User: The target is the putative beta-lactamase-inhibitor-like PepSY-like domain-containing protein.

Target sequence: MKKYSLLFLWVIFNFSICATAAPSVVYQRHLPRKMQVFLDRHFGKYEIEKLEYDAEDGECKVKYSNGIEVEFDDFGSLIEIESDYAPLPKSIIDILPSPAIDFIAKRYSQRPIRKIKYKSGTYKVKLGKSLEIIFDERGNVIEIDD

Starting antibody Fv, numbered sequentially along each chain: VH: QVQLVQSGAEVKKPGASVKVSCKASGYTSKSLNVSWVRQAPGQGLEWMGVINYNSPPKYAQKLQGRVTMTTDTSTSTAYMELRSLRSDDTAVYYCARVFLSLLGVWGQGTTVTVSS VL: DIQMTQSPSSLSASVGDRVTITCRASEDIDQYLSWYQQKPGKAPKLLIYAADALETGVPSRFSGSGSGTDFTLTISSLQPEDFATYYCQQDYDYYTFGQGTKLEIK

Modelled complex:
Amino acid sequence: MKKYSLLFLWVIFNFSICATAAPSVVYQRHLPRKMQVFLDRHFGKYEIEKLEYDAEDGECKVKYSNGIEVEFDDFGSLIEIESDYAPLPKSIIDILPSPAIDFIAKRYSQRPIRKIKYKSGTYKVKLGKSLEIIFDERGNVIEIDD
Amino acid sequence: QVQLVQSGAEVKKPGASVKVSCKASGYTSKSLNVSWVRQAPGQGLEWMGVINYNSPPKYAQKLQGRVTMTTDTSTSTAYMELRSLRSDDTAVYYCARVFLSLLGVWGQGTTVTVSS
Amino acid sequence: DIQMTQSPSSLSASVGDRVTITCRASEDIDQYLSWYQQKPGKAPKLLIYAADALETGVPSRFSGSGSGTDFTLTISSLQPEDFATYYCQQDYDYYTFGQGTKLEIK
């Protein structure tokens, strides 16, 4: 018997996107396939708390009951992953280039990764409460801000 | 409320290039994701490619190497450039806004005529 | 690439008729299928998304059905303004359009 993800079942039975701000189109029961596949692969066992669309930023946000939030653009490309409590899954950490993972493991192994944001070819990574590191596409450190 | 306004008609010779613009108005988002679709006279719709705010553009395989799509987020404008024009590139070129992967808002179309 | 095949390529019908247009995908696309209406000299207009969901402002005489590879657009009672060309389109893996179905007045 085929098992469906929590996102798939939630979308089928209970999904409602509330568009805010100026009149925008609300597409019921429709998420970009790229987004649905990503969420099923990495977060399929987690319970969805909230699904919303931010019309001002053009972002679709999923919040899980364990405090993980995931944001996507209008095509379903990943923008940001953030966690308040739970450790991010290894499959999510592995989105970072290997040199970035190695750098964090060697220099900051005691700080949990709390946020990964992809923007314009860079990765902004938040470690613990205040440490932010920006990596380029190859995993080289551009900036460290504590 | 979102409207896409495209640049005017173009007449080109074979071998030239054309660059069509697509300006979004009434758009509150800082990200602009656009799909380009063309239609030769009397023919169906042909997808050309998509440009997403935060990732590299994807082009239809038939056009790979001849097309470049860009955006300027400061002006909310998308651009499509088609190079090495041929007579069978004569078409109406449309931009369409990508919203949750759907193409619900379309520009008025830009007629490009390629003739010697 | 996912190929989309529409049938018929054209059809004639009268005002008030029930009209059915089909679209077949070359592979399973779940419900990632849209239907468009296009009138001469105009941009396509989205009618139906997610195989069976009506776009805002589209009359209820339009309906869609299907999942997987076989999809149907139905116009329950044809109106004069419905004479146009109709396209299906998948958004499962980027975008591919069907060849179109021209609906003409009989």
């Amino acid at each position: 018997m085929k098992k469906y993800s929590l996102l798939f079942l939630w979308v089928i039975f209970n999904f409602s996107i509330c568009a805010t701000a100026a009149p925008s189109v609300v597409y019921q029961r429709h998420l970009p396939r790229k987004m649905q596949v990503f969420l099923d692969r990495h977060f399929g066992k987690y319970e969805i708390e909230k699904l919303e669309y931010d019309a001002e930023d053009g972002e679709c946000k999923v919040k899980y009951s364990n405090g993980i939030e995931v944001e996507f653009d209008d095509f379903g490309s990943l923008i940001e992953i953030e966690s308040d409590y739970a450790p991010l899954p290894k499959s999510i950490i592995d989105i970072l280039p290997s040199p970035a993972i190695d750098f964090i493991a060697k220099r900051y192994s005691q700080r949990p990764i709390r946020k990964i944001k992809y923007k314009s070819g860079t990765y902004k990574v938040k470690l613990g409460k205040s440490l932010e590191i920006i990596f380029d596409e190859r995993g080289n450190v551009i900036e460290i801000d504590d | 409320q979102v409207q896409l306004v495209q640049s005017g008609a173009e007449v080109k010779k074979p071998g030239a290039s054309v660059k069509v613009s697509c300006k979004a108005s009434g758009y509150t988002s800082k990200s602009l994701n656009v799909s380009w679709v063309r239609q030769a006279p009397g023919q169906g719709l042909e997808w050309m490619g998509v440009i997403n705010y935060n990732s590299p553009p994807k082009y239809a395989q038939k056009l790979q190497g001849r097309v470049t799509m860009t955006t300027d987020t400061s002006t909310s404008t998308a651009y499509m450039e088609l190079r090495s024009l041929r007579s069978d590139d004569t078409a109406v070129y449309y931009c369409a806004r990508v919203f949750l992967s759907l193409l619900g808002v379309w520009g008025q179309g830009t007629t490009v005529t390629v003739s010697s | 690439d996912i190929q989309m095949t529409q049938s018929p390529s054209s059809l004639s019908a009268s005002v008030g008729d029930r009209v059915t247009i089909t679209c077949r995908a070359s592979e399973d696309i779940d419900q990632y299928l849209s239907w468009y209406q296009q009138k001469p000299g105009k941009a396509p207009k989205l009618l139906i998304y997610a195989a069976d969901a009506l776009e805002t402002g589209v009359p209820s005489r339009f309906s869609g059905s299907g999942s997987g590879t076989d999809f149907t657009l139905t116009i329950s009672s044809l109106q004069p303004e419905d004479f146009a060309t109709y396209y299906c389109q998948q958004d499962y893996d980027y975008y591919t359009f069907g060849q179109g179905t021209k609906l003409e007045i009989k």

Advisor: All structures and binding outcomes here are predictions from modeled complexes, not measurements.

User: Does mutating light Tyr49 to Val and light Tyr94 to Arg reduce affinity for the target?

Advisor: Yes, predicted affinity drops sharply. In the starting design, our baseline, light Tyr49 in the framework rests against target Tyr27 and His30 and hydrogen-bonds to the backbone of target Gln28. Light Tyr94 in CDR-L3 lies against target Phe75. The mutant has no reliable pose, so lost aromatic packing is only a plausible cause.

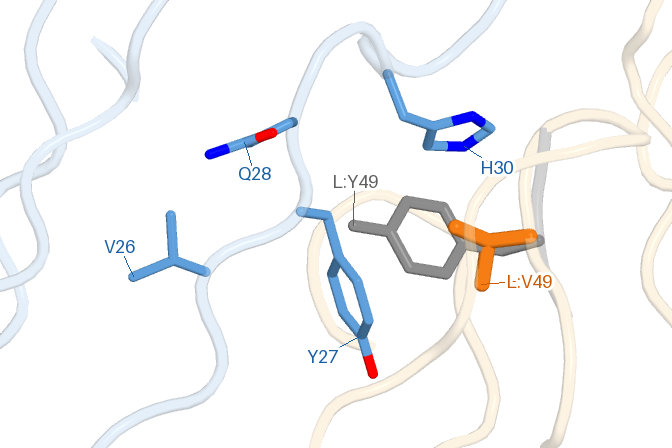
Light Tyr49 to Val, laid onto the baseline pose near target Tyr27, Gln28 and His30, with the old side chain gray, the new one orange and target residues blue. Throughout, dashed lines are the polar contacts of just the one model drawn; the description keeps to bonds found in a majority of the models.

User: Does light Tyr49 to Glu alone loosen the binder's hold?

Advisor: Yes, the modeled hold is reduced. Glutamate forms a salt bridge with target Arg29 but gives up the tyrosine's contacts. The pose shifts, and heavy Leu100 and Ser101 lose their hydrogen bonds to target His30. A charge pair apparently cannot replace the ring that helps seat the antibody.

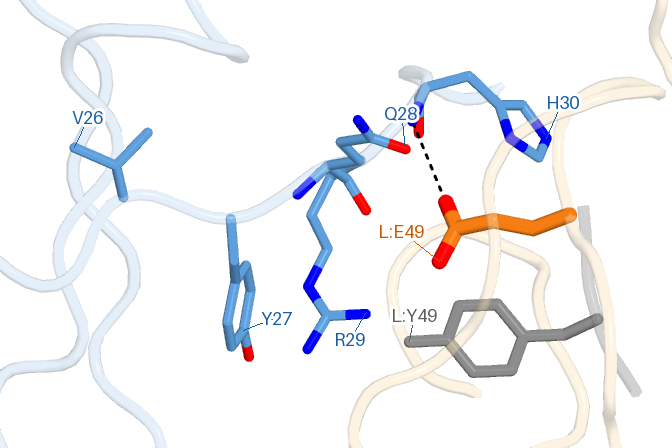
Light Tyr49 to Glu, near target Tyr27, Gln28, Arg29 and His30.

User: What's light Tyr32 to Asp likely to do to binding?

Advisor: It is predicted to diminish it greatly. This CDR-L1 tyrosine lies against target His30 and Arg33 and hydrogen-bonds to target Gln36 and the Leu31 backbone. The mutant cannot be placed with confidence, but aspartate is probably too short to cover that patch, even with a positive arginine nearby.

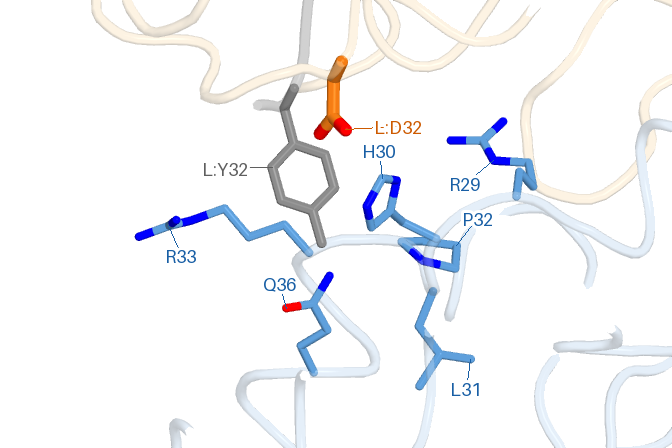
Light Tyr32 to Asp, near target His30, Leu31, Arg33 and Gln36.

User: What do heavy Ser55 to Ala, heavy Arg97 to His and light Tyr94 to Phe do to the strength of the complex?

Advisor: They weaken the modeled complex severely. In the baseline, heavy Arg97 in CDR-H3 forms a salt bridge with target Asp74, heavy Ser55 in CDR-H2 grazes target Ser77, and light Tyr94 meets target Phe75. A shorter, mostly neutral histidine would probably lose the bridge, but no trustworthy pose emerges and the mutations' effects cannot be separated.

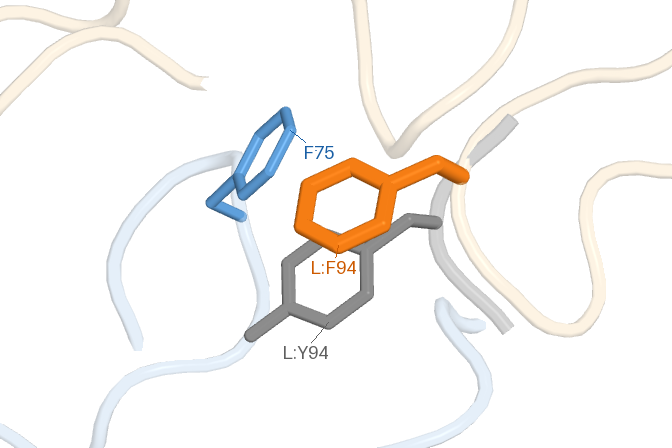
Light Tyr94 to Phe, beside target Phe75.

User: Do heavy Asn33 to Lys and heavy Asn54 to Lys give the target a stronger partner than the baseline?

Advisor: No, a much weaker one is predicted. Heavy Asn33 in CDR-H1 only brushes target Asp73, Asp74 and Phe75, while heavy Asn54 in CDR-H2 hydrogen-bonds to the backbone of target Tyr118. Long, charged lysines may fit poorly despite the nearby acids, though the mutant's placement is too uncertain to tell.

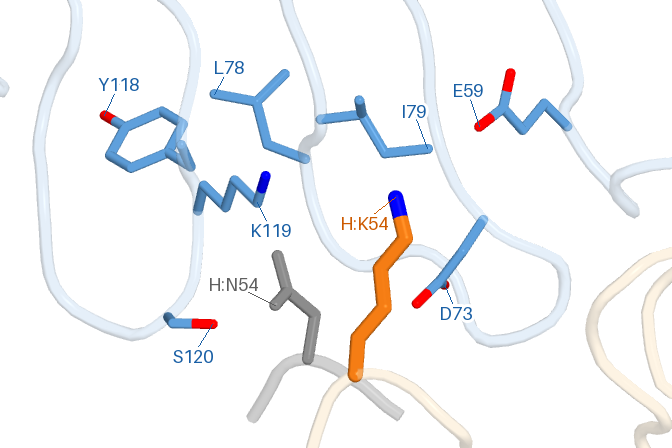
Heavy Asn54 to Lys, near target Glu59, Asp73, Tyr118 and Lys119.

User: Predict the effect of heavy Ser101 to Met on complex formation.

Advisor: Complex formation is predicted to be favored, and this design becomes the baseline. The CDR-H3 residue loses its hydrogen bond to target His30, keeps its backbone bond with target Asp74, and now touches target Phe75 as well as Pro32. Heavy Asn33 also settles against that phenylalanine, while light Tyr94 and Tyr95 leave it. Flexible, nonpolar methionine seems to suit this hydrophobic patch.

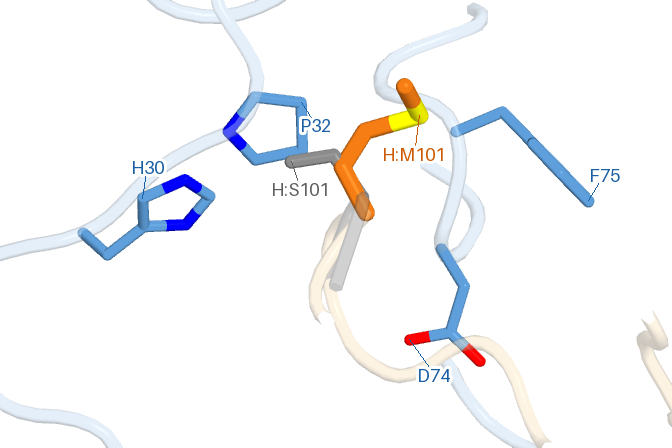
Heavy Ser101 to Met, near target His30, Pro32, Asp74 and Phe75.

User: Do heavy Phe99 to Pro, light Ala53 to Lys and light Tyr92 to Asp reduce affinity?

Advisor: Yes, computed affinity falls steeply. Heavy Phe99 in CDR-H3 contacts target Val25, Tyr27 and Tyr53, whereas proline reaches only the last. Light Asp92 in CDR-L3 swaps a backbone hydrogen bond to target Arg33 for a salt bridge, and light residue 53 in CDR-L2 stays peripheral. The pose shifts, and light Asp52 loses its salt bridge with target Arg29. Proline may distort the loop, but any of the mutations could contribute.

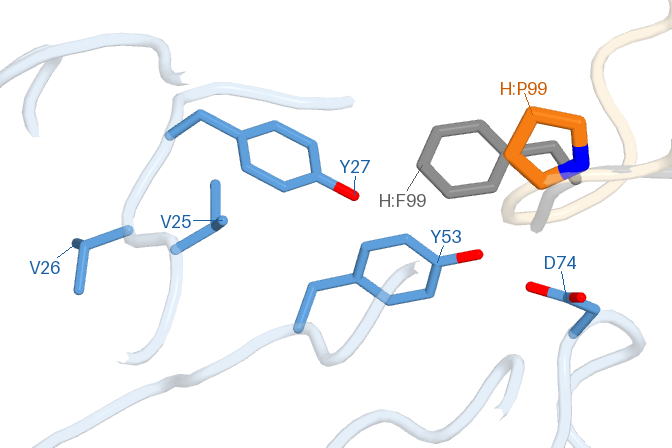
Heavy Phe99 to Pro, near target Val25, Tyr27 and Tyr53.

User: Do heavy Asn54 to Tyr and heavy Ser55 to Tyr loosen the hold?

Advisor: No, the predicted hold becomes firmer, and both join the baseline. Beforehand, these CDR-H2 positions hardly engage the target. Heavy Tyr54 now lies against target Ile79 and Lys119, hydrogen-bonds to target Glu59 and pairs backbones with target Ser120. Heavy Tyr55 covers target Ser77, Leu78 and Tyr118, bonding to the leucine's backbone. The larger side chains appear to fill unused space, though their individual shares are unknown.

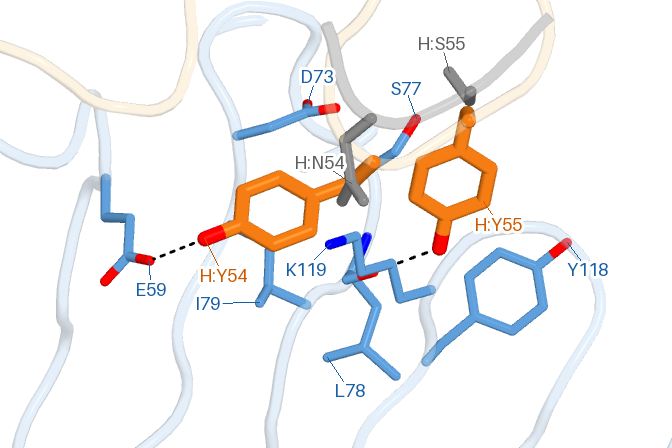
Heavy Asn54 to Tyr and Ser55 to Tyr, near target Glu59, Ser77, Leu78, Ile79, Tyr118 and Lys119.

User: What's heavy Leu102 to Gly likely to do to binding?

Advisor: The expected result is a large loss. This CDR-H3 leucine leans on target His30, and no dependable pose is found without it. Glycine removes that packing surface and may also make the loop too flexible.

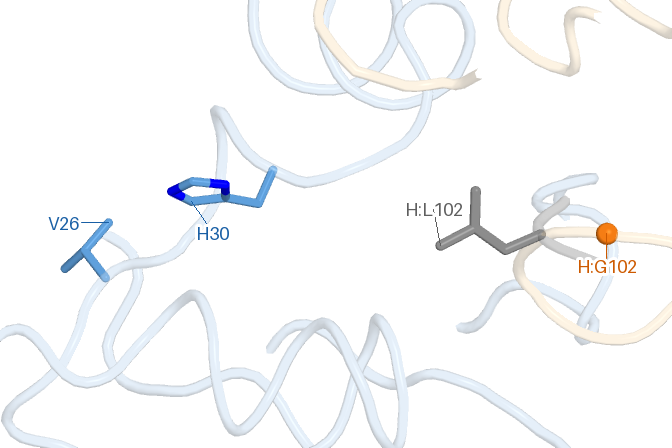
Heavy Leu102 to Gly, near target Val26 and His30.

User: What do heavy Ser31 to Lys, heavy Asn52 to Gln and heavy Phe99 to Asp do to the strength of the complex?

Advisor: They are predicted to strengthen it, and all enter the baseline. Heavy residue 31 in CDR-H1 trades a hydrogen bond to the backbone of target Asp57 for packing against that residue and a salt bridge with target Glu59. Heavy Gln52 keeps the contact with target Phe75. Heavy Asp99 replaces packing on target Val26 and Tyr53 with a hydrogen bond to that tyrosine, but sits near the like-charged target Asp74. The new bridge may outweigh that repulsion, although no design isolates it.

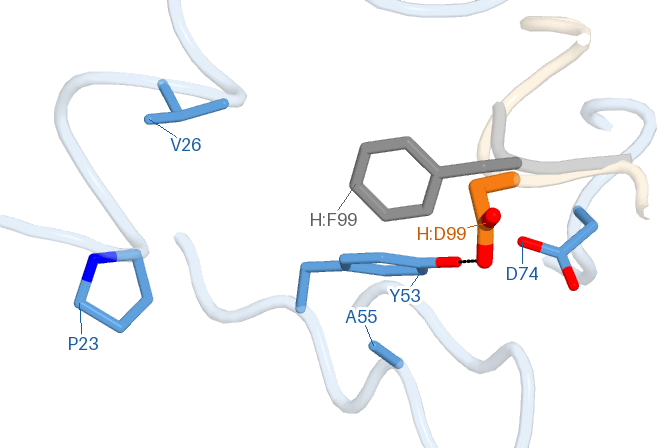
Heavy Phe99 to Asp, near target Val26, Tyr53 and Asp74.

User: Do heavy Tyr54 to His and light Tyr32 to Gly give the target a stronger partner?

Advisor: No, the modeled partner is far weaker. Heavy residue 54 lets go of target Glu59, Ile79, Lys119 and Ser120, and light residue 32 lets go of target His30 through Arg33. Neither replacement makes a lasting contact, and the pose moves. Both tyrosines plausibly serve as anchors, consistent with the earlier loss at light Tyr32.

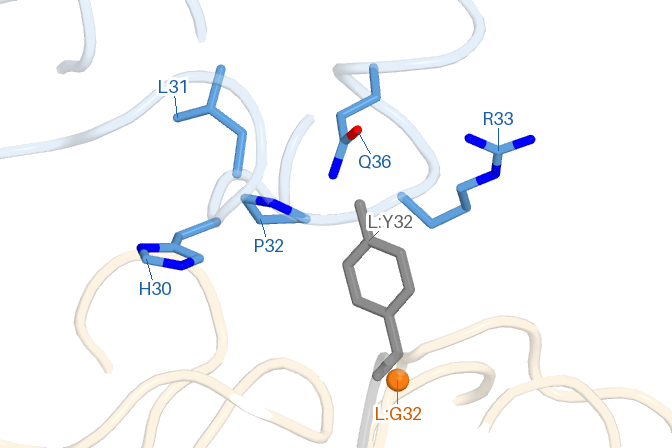
Light Tyr32 to Gly, near target His30, Leu31, Pro32 and Arg33.

User: Predict the effect of heavy Thr28 to Val and heavy Leu100 to Ala on complex formation.

Advisor: Complex formation is predicted to be disfavored. Heavy Val28 in CDR-H1 cannot make threonine's hydrogen bond to target Glu56. Heavy Ala100 in CDR-H3 retains backbone bonds to target His30 and Asp74 and touches target Tyr27 and Pro32, but loses leucine's reach to target Tyr53 and Cys60. Either loss could matter.

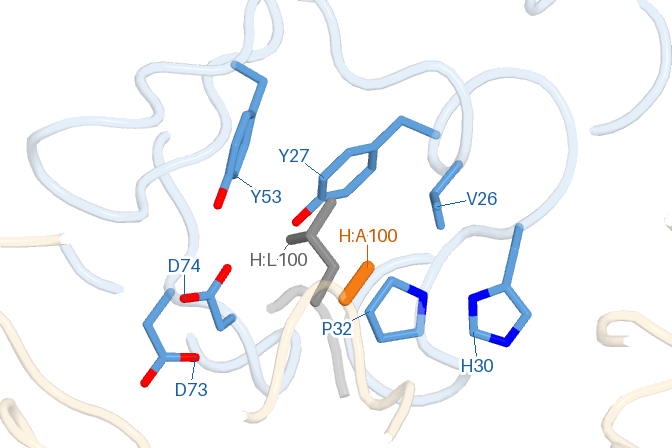
Heavy Leu100 to Ala, near target Tyr27, His30, Pro32, Tyr53 and Asp74.

User: Does heavy Thr28 to Ile reduce affinity?

Advisor: No, predicted affinity seems steady, and the baseline keeps threonine. The hydrogen bond to target Glu56 disappears, as does the one from heavy Ser29 to target Asp57. Both seem dispensable, which suggests that the previous design suffers mainly from shortening heavy Leu100.

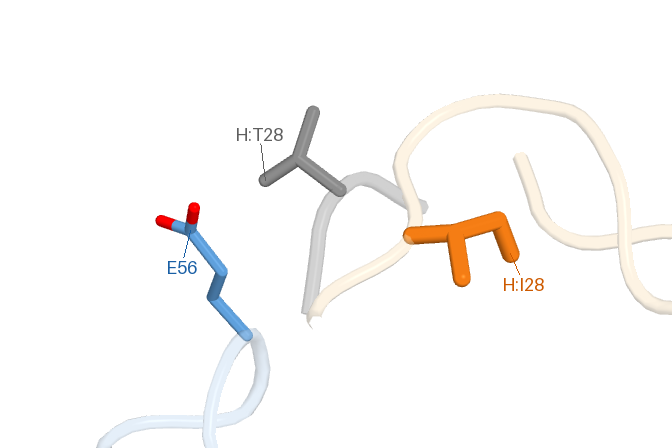
Heavy Thr28 to Ile, beside target Glu56.

User: Do heavy Tyr55 to Gln and heavy Met101 to Thr loosen the hold?

Advisor: Yes, the computed hold is reduced. Heavy Gln55 still touches target Ser77 but loses target Tyr118 and the bond to the Leu78 backbone. Heavy Thr101 preserves methionine's contacts with target Pro32, Asp74 and Phe75. That points toward the missing tyrosine, although the smaller threonine could also contribute.

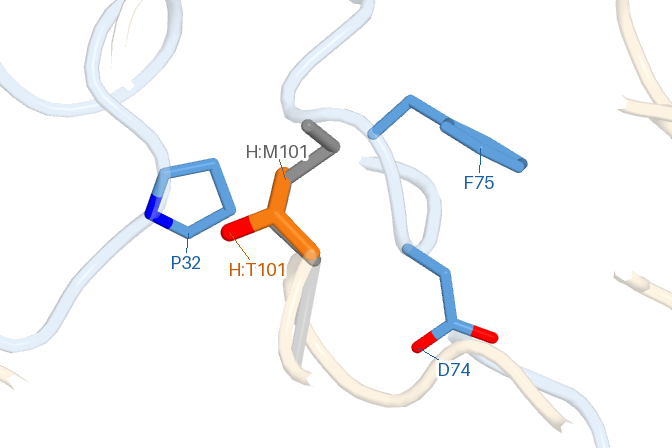
Heavy Met101 to Thr, with the baseline laid onto the new pose near target Pro32, Asp74 and Phe75.

User: Which design is best overall?

Advisor: The best carries heavy Ser31 to Lys, Asn52 to Gln, Asn54 to Tyr, Ser55 to Tyr, Phe99 to Asp and Ser101 to Met, with the light chain unchanged. Its interface is confidently modeled, and it is predicted to bind far better than the start.

Final sequence: VH: QVQLVQSGAEVKKPGASVKVSCKASGYTSKKLNVSWVRQAPGQGLEWMGVIQYYYPPKYAQKLQGRVTMTTDTSTSTAYMELRSLRSDDTAVYYCARVDLMLLGVWGQGTTVTVSS VL: DIQMTQSPSSLSASVGDRVTITCRASEDIDQYLSWYQQKPGKAPKLLIYAADALETGVPSRFSGSGSGTDFTLTISSLQPEDFATYYCQQDYDYYTFGQGTKLEIK

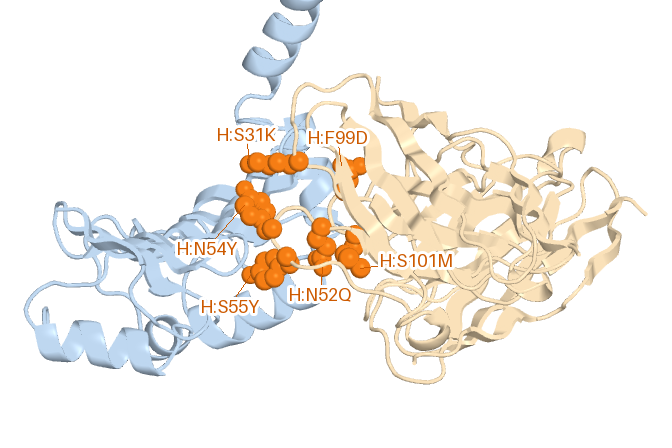
The whole final complex, with the target pale blue, the binder pale orange and side chains that differ from the start as orange spheres.

User: What does this target want from a binder?

Advisor: The predictions favor sizable nonpolar side chains in CDR-H3, where heavy Leu100, Met101 and Leu102 together cover target His30, Pro32, Tyr53, Cys60 and Phe75 while the loop's backbone bonds to target Asp74. They also favor tyrosines on both flanks, offering packing and hydrogen bonding: light 32 and 49 around target His30, and heavy 54 and 55 against target residues 77 to 79 and 118 to 120. Heavy Lys31, facing acidic target Glu59, is supported only in combination with heavy Gln52 and Asp99, while heavy 28 tolerates isoleucine.

They argue against shrinking those leucines or replacing those tyrosines with smaller residues. Nearby opposite charge is not enough to justify a mutation, since acids at light 32 or 49 and the lysine pair at heavy 33 and 54 all lower predicted binding.